The binder covers a largely helical surface of DolP, an outer membrane lipoprotein of Escherichia coli. Serines and threonines lie there among exposed leucines and a tryptophan, with charged side chains toward one end and a glycine-containing loop at the other. The binder, a 64-residue minibinder, meets this surface with its second and third helices.

The target sequence is: CVAAAVVGTAAVGTKAATDPRSVGTQVDDGTLEVRVNSALSKDEQIKKEARINVTAYQGKVLLVGQSPNAELSARAKQIAMGVDGANEVYNEIRQGQPIGLGEASNDTWITTKVRSQLLTSDLVKSSNVKVTTENGEVFLMGLVTEREAKAAADIASRVSGVKRVTTAFTFIK

The starting binder sequence is: SLVDFFRQFPSKKAGVEFVLFIGELMFSMIKRNGEDYETLKRAEKFFDRMFDAVERVDEEREHQ

Predicted structure:
Amino acid sequence: CVAAAVVGTAAVGTKAATDPRSVGTQVDDGTLEVRVNSALSKDEQIKKEARINVTAYQGKVLLVGQSPNAELSARAKQIAMGVDGANEVYNEIRQGQPIGLGEASNDTWITTKVRSQLLTSDLVKSSNVKVTTENGEVFLMGLVTEREAKAAADIASRVSGVKRVTTAFTFIK
Amino acid sequence: SLVDFFRQFPSKKAGVEFVLFIGELMFSMIKRNGEDYETLKRAEKFFDRMFDAVERVDEEREHQ
């Protein structure tokens, strides 16, 4: 699904994957997340100055969080791209100071609410949608149809506390 | 197991409502008692497991 980025509360934006790679890439997501986190932790400036959360899905790596400068953000992407199994890196790190624990706790609650709405709706199998929330922005990844992607994005956009939805699905027919 | 636990609920909706109730309590307690980012990450994974269990029970019922 390719949709224009929408700014504002409950807005939906799409980061469509244009990579022709097969969805059959055989990488354990948990292991990839650990490897990317390990690689990032070796950079002392990133460790001290940035907040980066890593989510992996079938060789796609999503970086979210905050960095005080663009050079540090770009370096985080380069480090992630160098990790074995990272076939594609989405850099969604925002410029700014790391959020605090209060905002991180709120993000986890938003994720929980989004997961609940996806499961209740029956419009998409909720386990096919990976949900990450950072600073009120919800990111959706997964292997879904275009119709399912639209439904998931709509549902997430209506959850209280969600400031923006960004999708990075891989489409199936 | 979590699947066995969620079989006790009469519907998917009931299971989801329970997970949300526990979530509201847990995040309220996290705000009061202090926390760290690792605790939040563990909590998120636990909720994922609960939602997966609810979905699995629902799928079992649809195939009966």

Every structure and binding outcome described here is computed rather than measured. Each candidate is made from, and compared with, the current lead, which is initially the starting design.

The first candidate combines L40T and F51W on the third helix, where Leu40 contacts target Ala104 and Ser105, and Phe51 lies against target Thr112, Arg115, Ser116 and Leu119. Its affinity is estimated to be far lower than that of the current lead. Trp51 keeps the same partners, but Thr40 only grazes the surface, and binder Lys12 loses its salt bridge to target Asp122. Lost hydrophobic contact at 40 or excess bulk at 51 could be responsible.

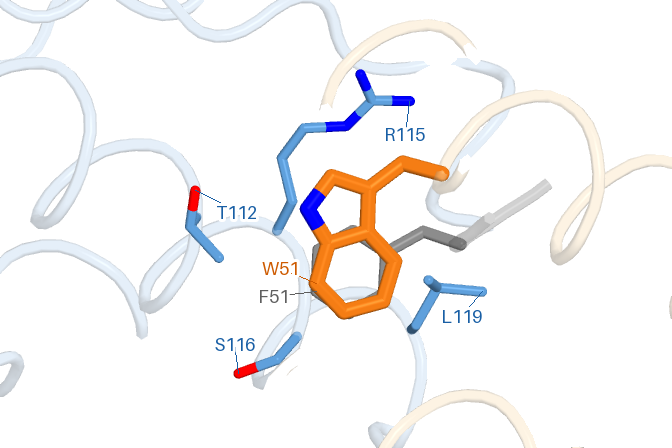
F51W is shown with the old side chain in gray, the new one in orange, and target Thr112, Arg115, Ser116 and Leu119 in blue. Here and below, any dashes link polar atoms that lie close in one sampled model; some don't hold up in repeat predictions, and the text doesn't count them.

F27Y adds a hydroxyl to a second-helix ring that rests on target Thr108 and Trp109. The mutation is predicted to leave the interaction about as it is, and is not kept. Tyr27 contacts target Ser105 and Trp109 and hydrogen-bonds to Asn106, but leaves Thr108, so gains and losses may cancel.

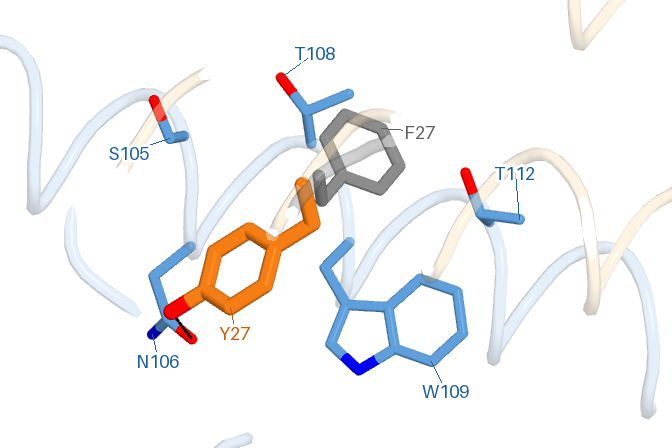
F27Y is shown with target Ser105, Asn106, Thr108 and Trp109.

E44Q neutralizes a third-helix glutamate that contacts target Thr108 and hydrogen-bonds to Thr111. With it applied, predicted binding is enhanced, and this candidate becomes the current lead. Gln44 touches both threonines without the hydrogen bond, so the contacts do not explain the gain. Possibly an amide is less costly than a carboxylate to shield from water against this uncharged patch.

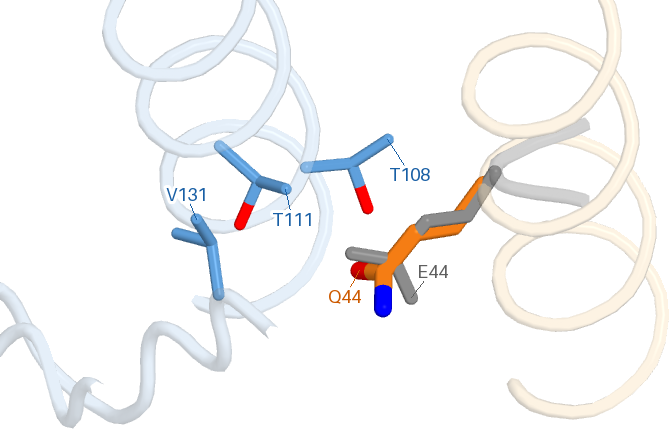
E44Q is shown with target Thr108, Thr111 and Val131.

L20Q and Y37H alter both contact helices. Binder Leu20 touches target Trp109 and Ser116, while Tyr37 lies against target Arg51, Gly100, Leu101 and Ala104 and hydrogen-bonds to the Ile99 backbone. For this candidate, modelled binding deteriorates sharply. Gln20 hydrogen-bonds to target Ser116 but leaves Trp109, and His37 retains only target Leu101. Both mutations give up nonpolar contact, which probably accounts for the loss, although their shares cannot be separated.

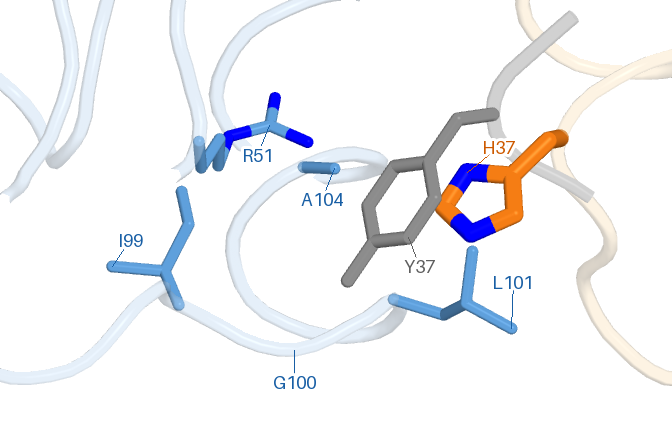
Y37H is shown with target Arg51, Ile99, Gly100, Leu101 and Ala104.

Y37F removes only the hydroxyl from that tyrosine, its link to the target Ile99 backbone. Bearing this mutation, the binder is expected to bind with similar strength, and the current lead stands. Phe37 loses the hydrogen bond but keeps the other partners, suggesting that the ring matters more than its hydroxyl.

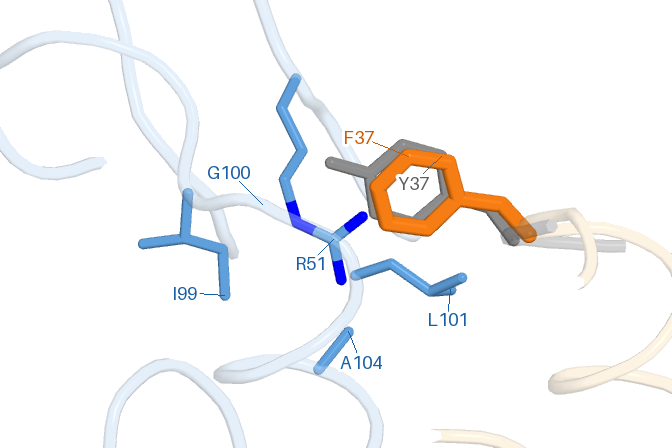
Y37F is shown with target Arg51, Ile99, Gly100, Leu101 and Ala104.

G23I places a branched side chain on the second helix, where glycine only brushes target Trp109. If it is applied, computed binding stays roughly flat, so it is set aside. Ile23 reaches target Trp109 and Thr112, but binder Leu20 loses contact with that tryptophan, so one contact may simply replace another.

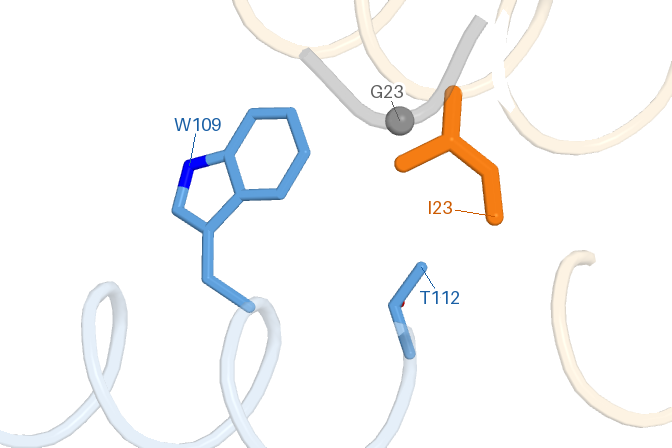
G23I is shown with target Trp109 and Thr112.

K12F replaces a second-helix lysine that lies along target Leu119, hydrogen-bonds to its backbone and forms a salt bridge with target Asp122. Affinity is estimated to be far below that of the current lead. The binder cannot be placed reliably, leaving no new contacts to describe. A likely cause is that phenylalanine supplies neither the charge nor the hydrogen-bond donor of the lysine side chain.

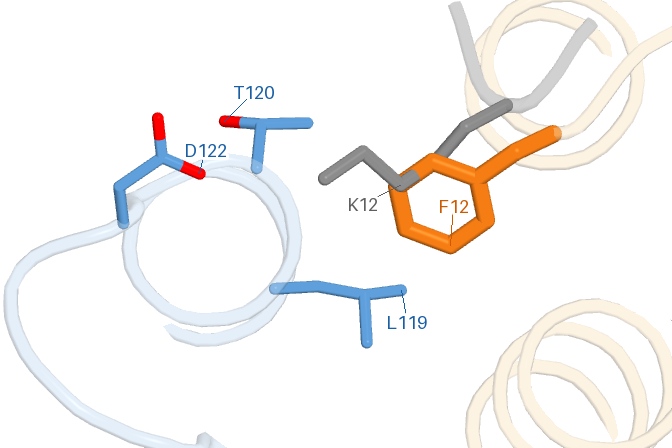
K12F is shown with target Leu119, Thr120 and Asp122.

K31A and E62A shorten charged residues on the second and third helices, neither of which contacts the target consistently. Together they are predicted to strengthen the interaction, and both pass into the current lead. Ala31 lightly touches target Gly102 and Ser105, while Ala62 remains out of contact. A small residue may fit better at 31, but such faint contacts explain little, and neither mutation can be credited alone.

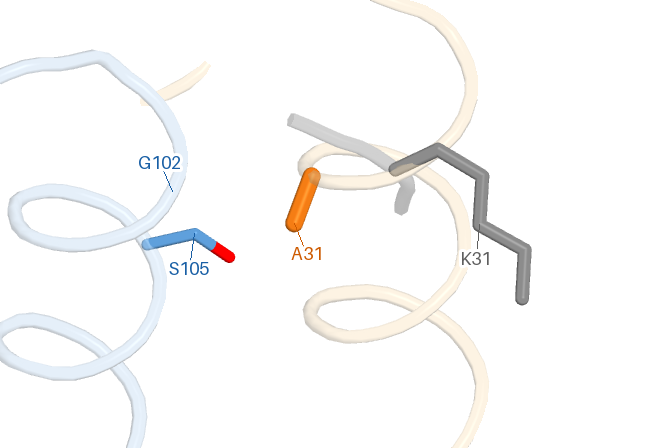
K31A is shown with target Gly102 and Ser105.

E24D and A31H both fall on the second helix, where Glu24 leans on target Trp109 and Ala31 skims target Gly102 and Ser105. With the pair applied, binding is expected to be reduced. Asp24 still meets the tryptophan and His31 presses on target Gly102, but the backbone of binder Phe27 loses a hydrogen bond to target Ser105. The larger residue at 31 may hold the helix away, although the shorter acid could also contribute.

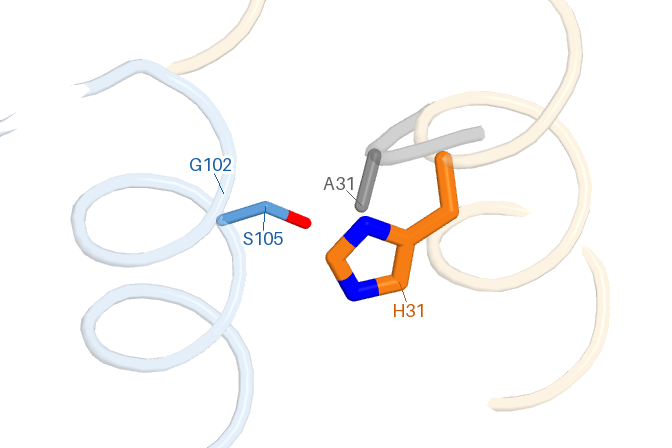
A31H is shown with target Gly102 and Ser105.

F47V shrinks a third-helix residue that makes only marginal contact with target Thr112. For this candidate, predicted binding improves, and it becomes the current lead. Val47 sits against Thr112, and binder Leu40 gains target Leu101, although binder Leu20 loses target Lys113. The smaller side chain plausibly lets the third helix settle more snugly.

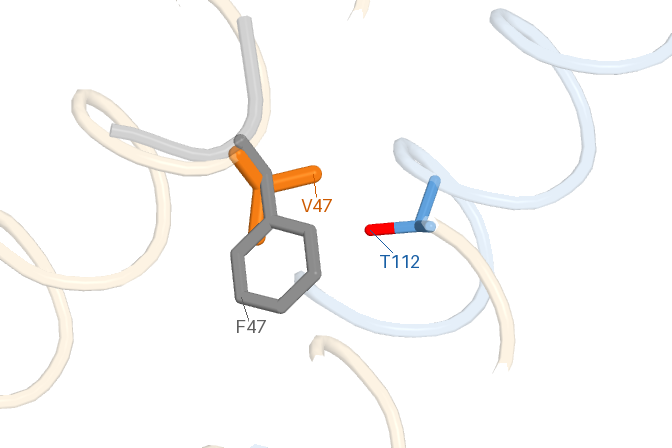
F47V is shown with target Thr112.

I30M changes a second-helix isoleucine that just reaches target Leu101. Bearing it, the binder is modelled to bind slightly less strongly. Met30 finds no consistent partner, and binder Leu40 loses target Leu101 and Thr108, so the isoleucine may help to position that leucine.

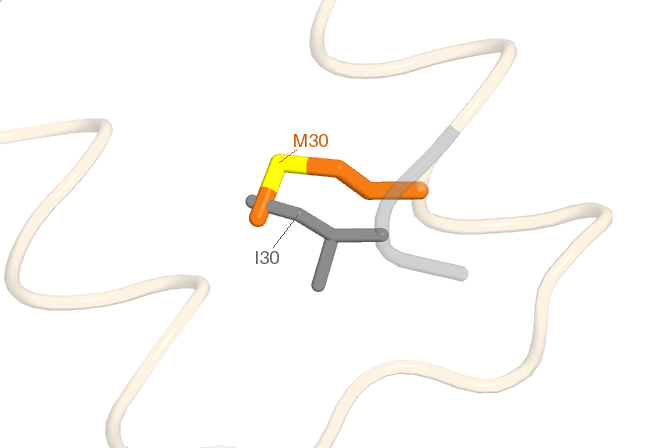
I30M is shown with no target residue near enough to be drawn.

A31Y and G34I enlarge two small residues: Ala31 now grazes target Leu101, Gly102 and Ser105, and Gly34, in the loop between the contact helices, grazes Leu101. If both are applied, computed binding goes down. Tyr31 contacts target Gly102 and Ser105, Ile34 gains nothing, and the backbone hydrogen bond from binder Phe27 to target Ser105 again disappears. Crowding at 31 would fit this pattern, but so might strain in a loop deprived of its glycine.

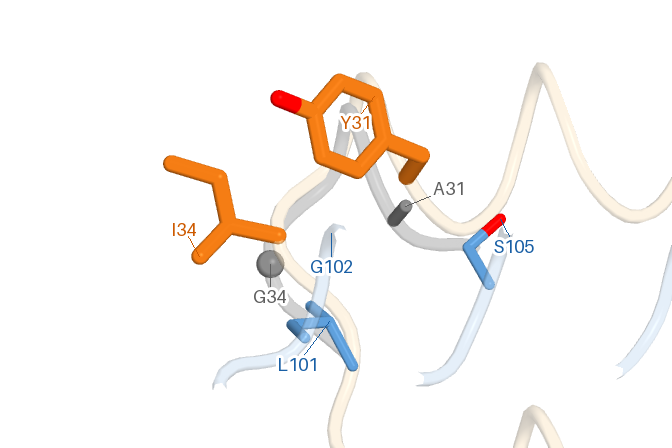
A31Y and G34I are shown with target Leu101, Gly102 and Ser105.

Y37F next appears with K45R, also on the third helix. Binder Tyr37 still lies against the target loop around Gly100, while Lys45 is in glancing contact with target Glu33. Affinity is estimated to be close to that of the current lead, and neither mutation is kept. Phe37 preserves the ring contacts and Arg45 has no stable partner, again suggesting that the hydroxyl is dispensable.

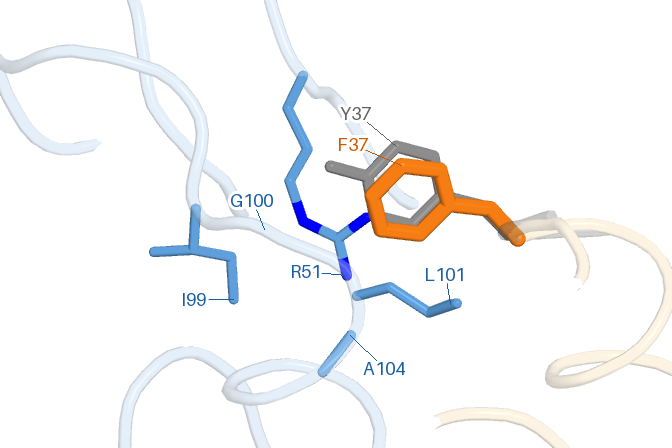
Y37F is shown with target Arg51, Ile99, Gly100, Leu101 and Ala104.

K41A truncates a third-helix lysine that scarcely reaches target Asn53. It is predicted to leave the interaction essentially alone, and is not adopted. Ala41 makes no lasting contact, and although binder Gln44 gains a hydrogen bond to target Thr111, position 41 appears peripheral.

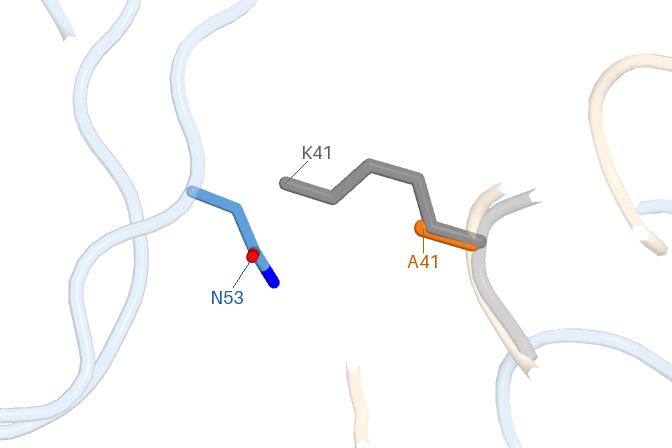
K41A is shown with target Asn53.

E24W and E55K replace two glutamates. Binder Glu24 touches target Trp109, while Glu55, on the third helix, contacts target Leu119 and Lys125 and hydrogen-bonds to the backbones and side chains of Ser126 and Ser127. With both applied, modelled binding is reduced. Trp24 keeps its partner, and Lys55 touches target Leu119 and Ser127 without the hydrogen bonds. The salt bridge from binder Lys12 to target Asp122 is also lost. Charge reversal at 55 is a plausible cause, since lysine cannot act as an acceptor, but it is not tested alone.

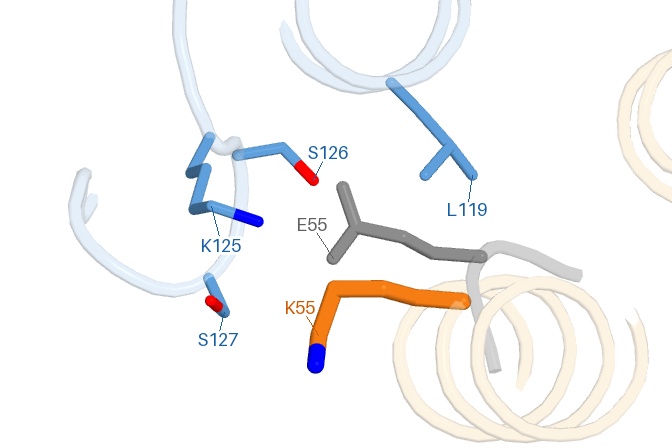
E55K is shown with target Leu119, Lys125, Ser126 and Ser127.

D36V alters the loop residue just before the third helix, which only brushes target Leu101. For this candidate, predicted binding deteriorates greatly. Val36 makes the same faint contact and binder Leu40 loses target Thr108, which hardly explains so large an effect. Aspartate often caps the start of a helix, and valine cannot, so the damage may lie in the binder's own structure.

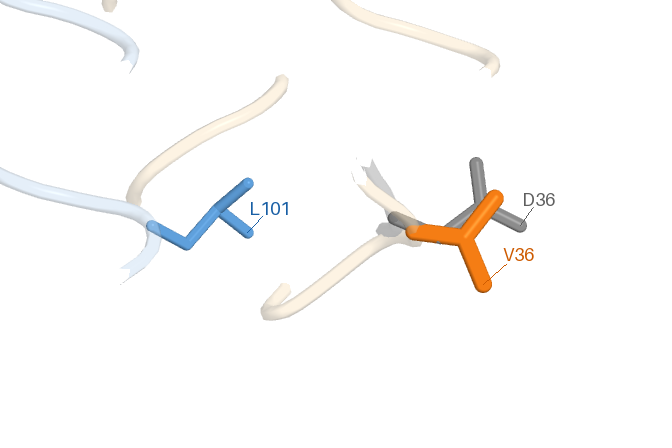
D36V is shown with target Leu101.

D52M removes a third-helix carboxylate that forms a salt bridge with target Arg115. Bearing it, the binder is expected to bind about as strongly, and the current lead is retained. Met52 only skims target Arg115 and Ser127. Binder Asp48 still pairs with the arginine, which may make the neighboring acid redundant.

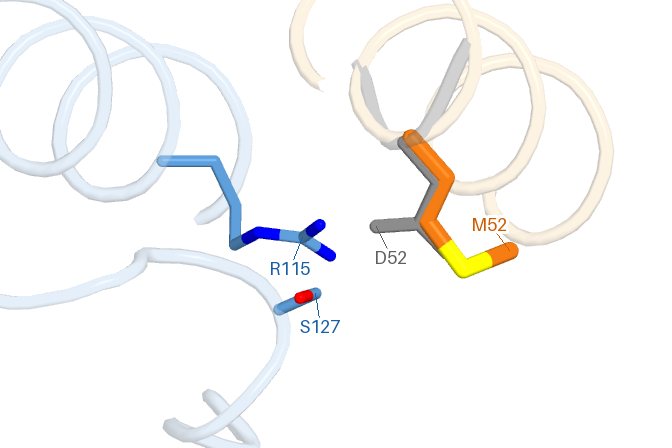
D52M is shown with target Arg115 and Ser127.

F27L substitutes an aliphatic side chain for the ring lying on target Thr108 and Trp109. If it is applied, computed binding stays about level, and it is not carried forward. Leu27 touches both residues, implying that hydrophobic bulk suffices here without aromaticity.

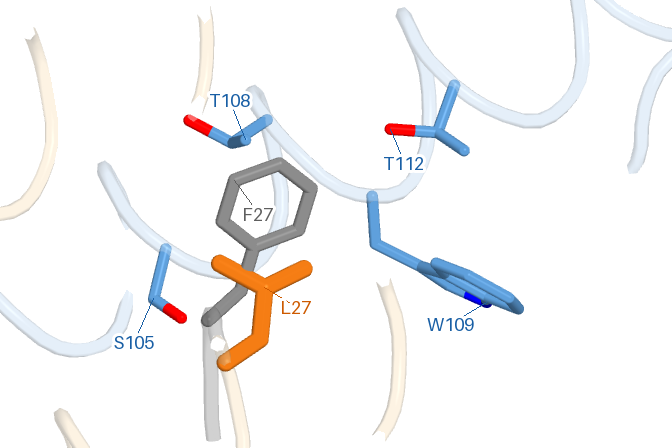
F27L is shown with target Ser105, Thr108, Trp109 and Thr112.

F27Y recurs on the current lead, where Phe27 contacts target Thr108 and Trp109 and its backbone hydrogen-bonds to target Ser105. Affinity is estimated to be nearly unchanged, so phenylalanine stays. Tyr27 keeps these contacts and adds a hydrogen bond to target Thr112, which may only repay the cost of taking the hydroxyl out of water.

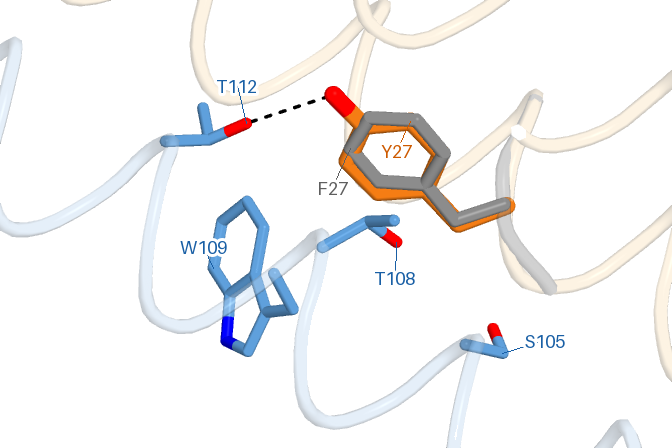
F27Y is shown with target Ser105, Thr108, Trp109 and Thr112.

The best design overall carries K31A, E44Q, F47V and E62A. Its interface is modelled with confidence, and it is predicted to bind far better than the starting design.

Its sequence is: SLVDFFRQFPSKKAGVEFVLFIGELMFSMIARNGEDYETLKRAQKFVDRMFDAVERVDEERAHQ

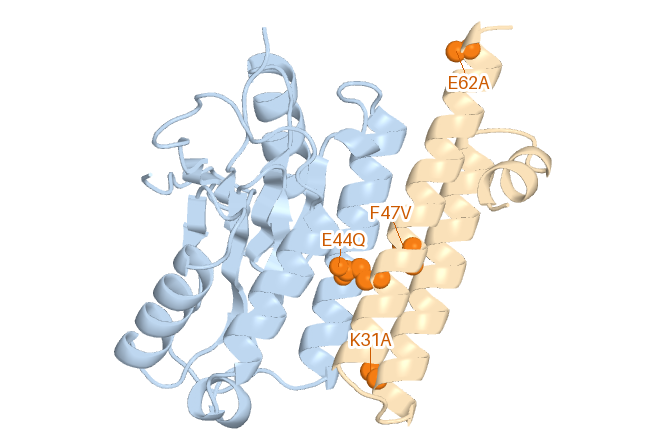
The final complex is shown with the target in pale blue, the binder in pale orange, and side chains that differ from the start as orange spheres.

Against this surface, the predictions favor hydrophobic contact along the binder helices, anchored by polar contacts at one end. Binder Lys12 should keep its positive charge near target Asp122. The paired mutations suggest also retaining an acceptor such as Glu55 for target Ser126 and Ser127, leucines at binder positions 20 and 40, and phenylalanine at 51. Binder position 37 suits tyrosine or phenylalanine against the target loop, while 27 accepts either of these or leucine beside target Trp109. With binder Asp48 facing target Arg115, the acid at 52 appears optional.

The predictions also favor neutral glutamine at binder position 44, compact valine at 47 and, less certainly, alanine at 31. They argue against aromatic or bulky replacements at 12 and 31, polar replacements within the hydrophobic contacts, and disturbance of the binder's connecting loop, particularly Asp36. Extra contacts at binder positions 23 and 27 bring no predicted gain, so a close fit appears to matter more than adding interactions.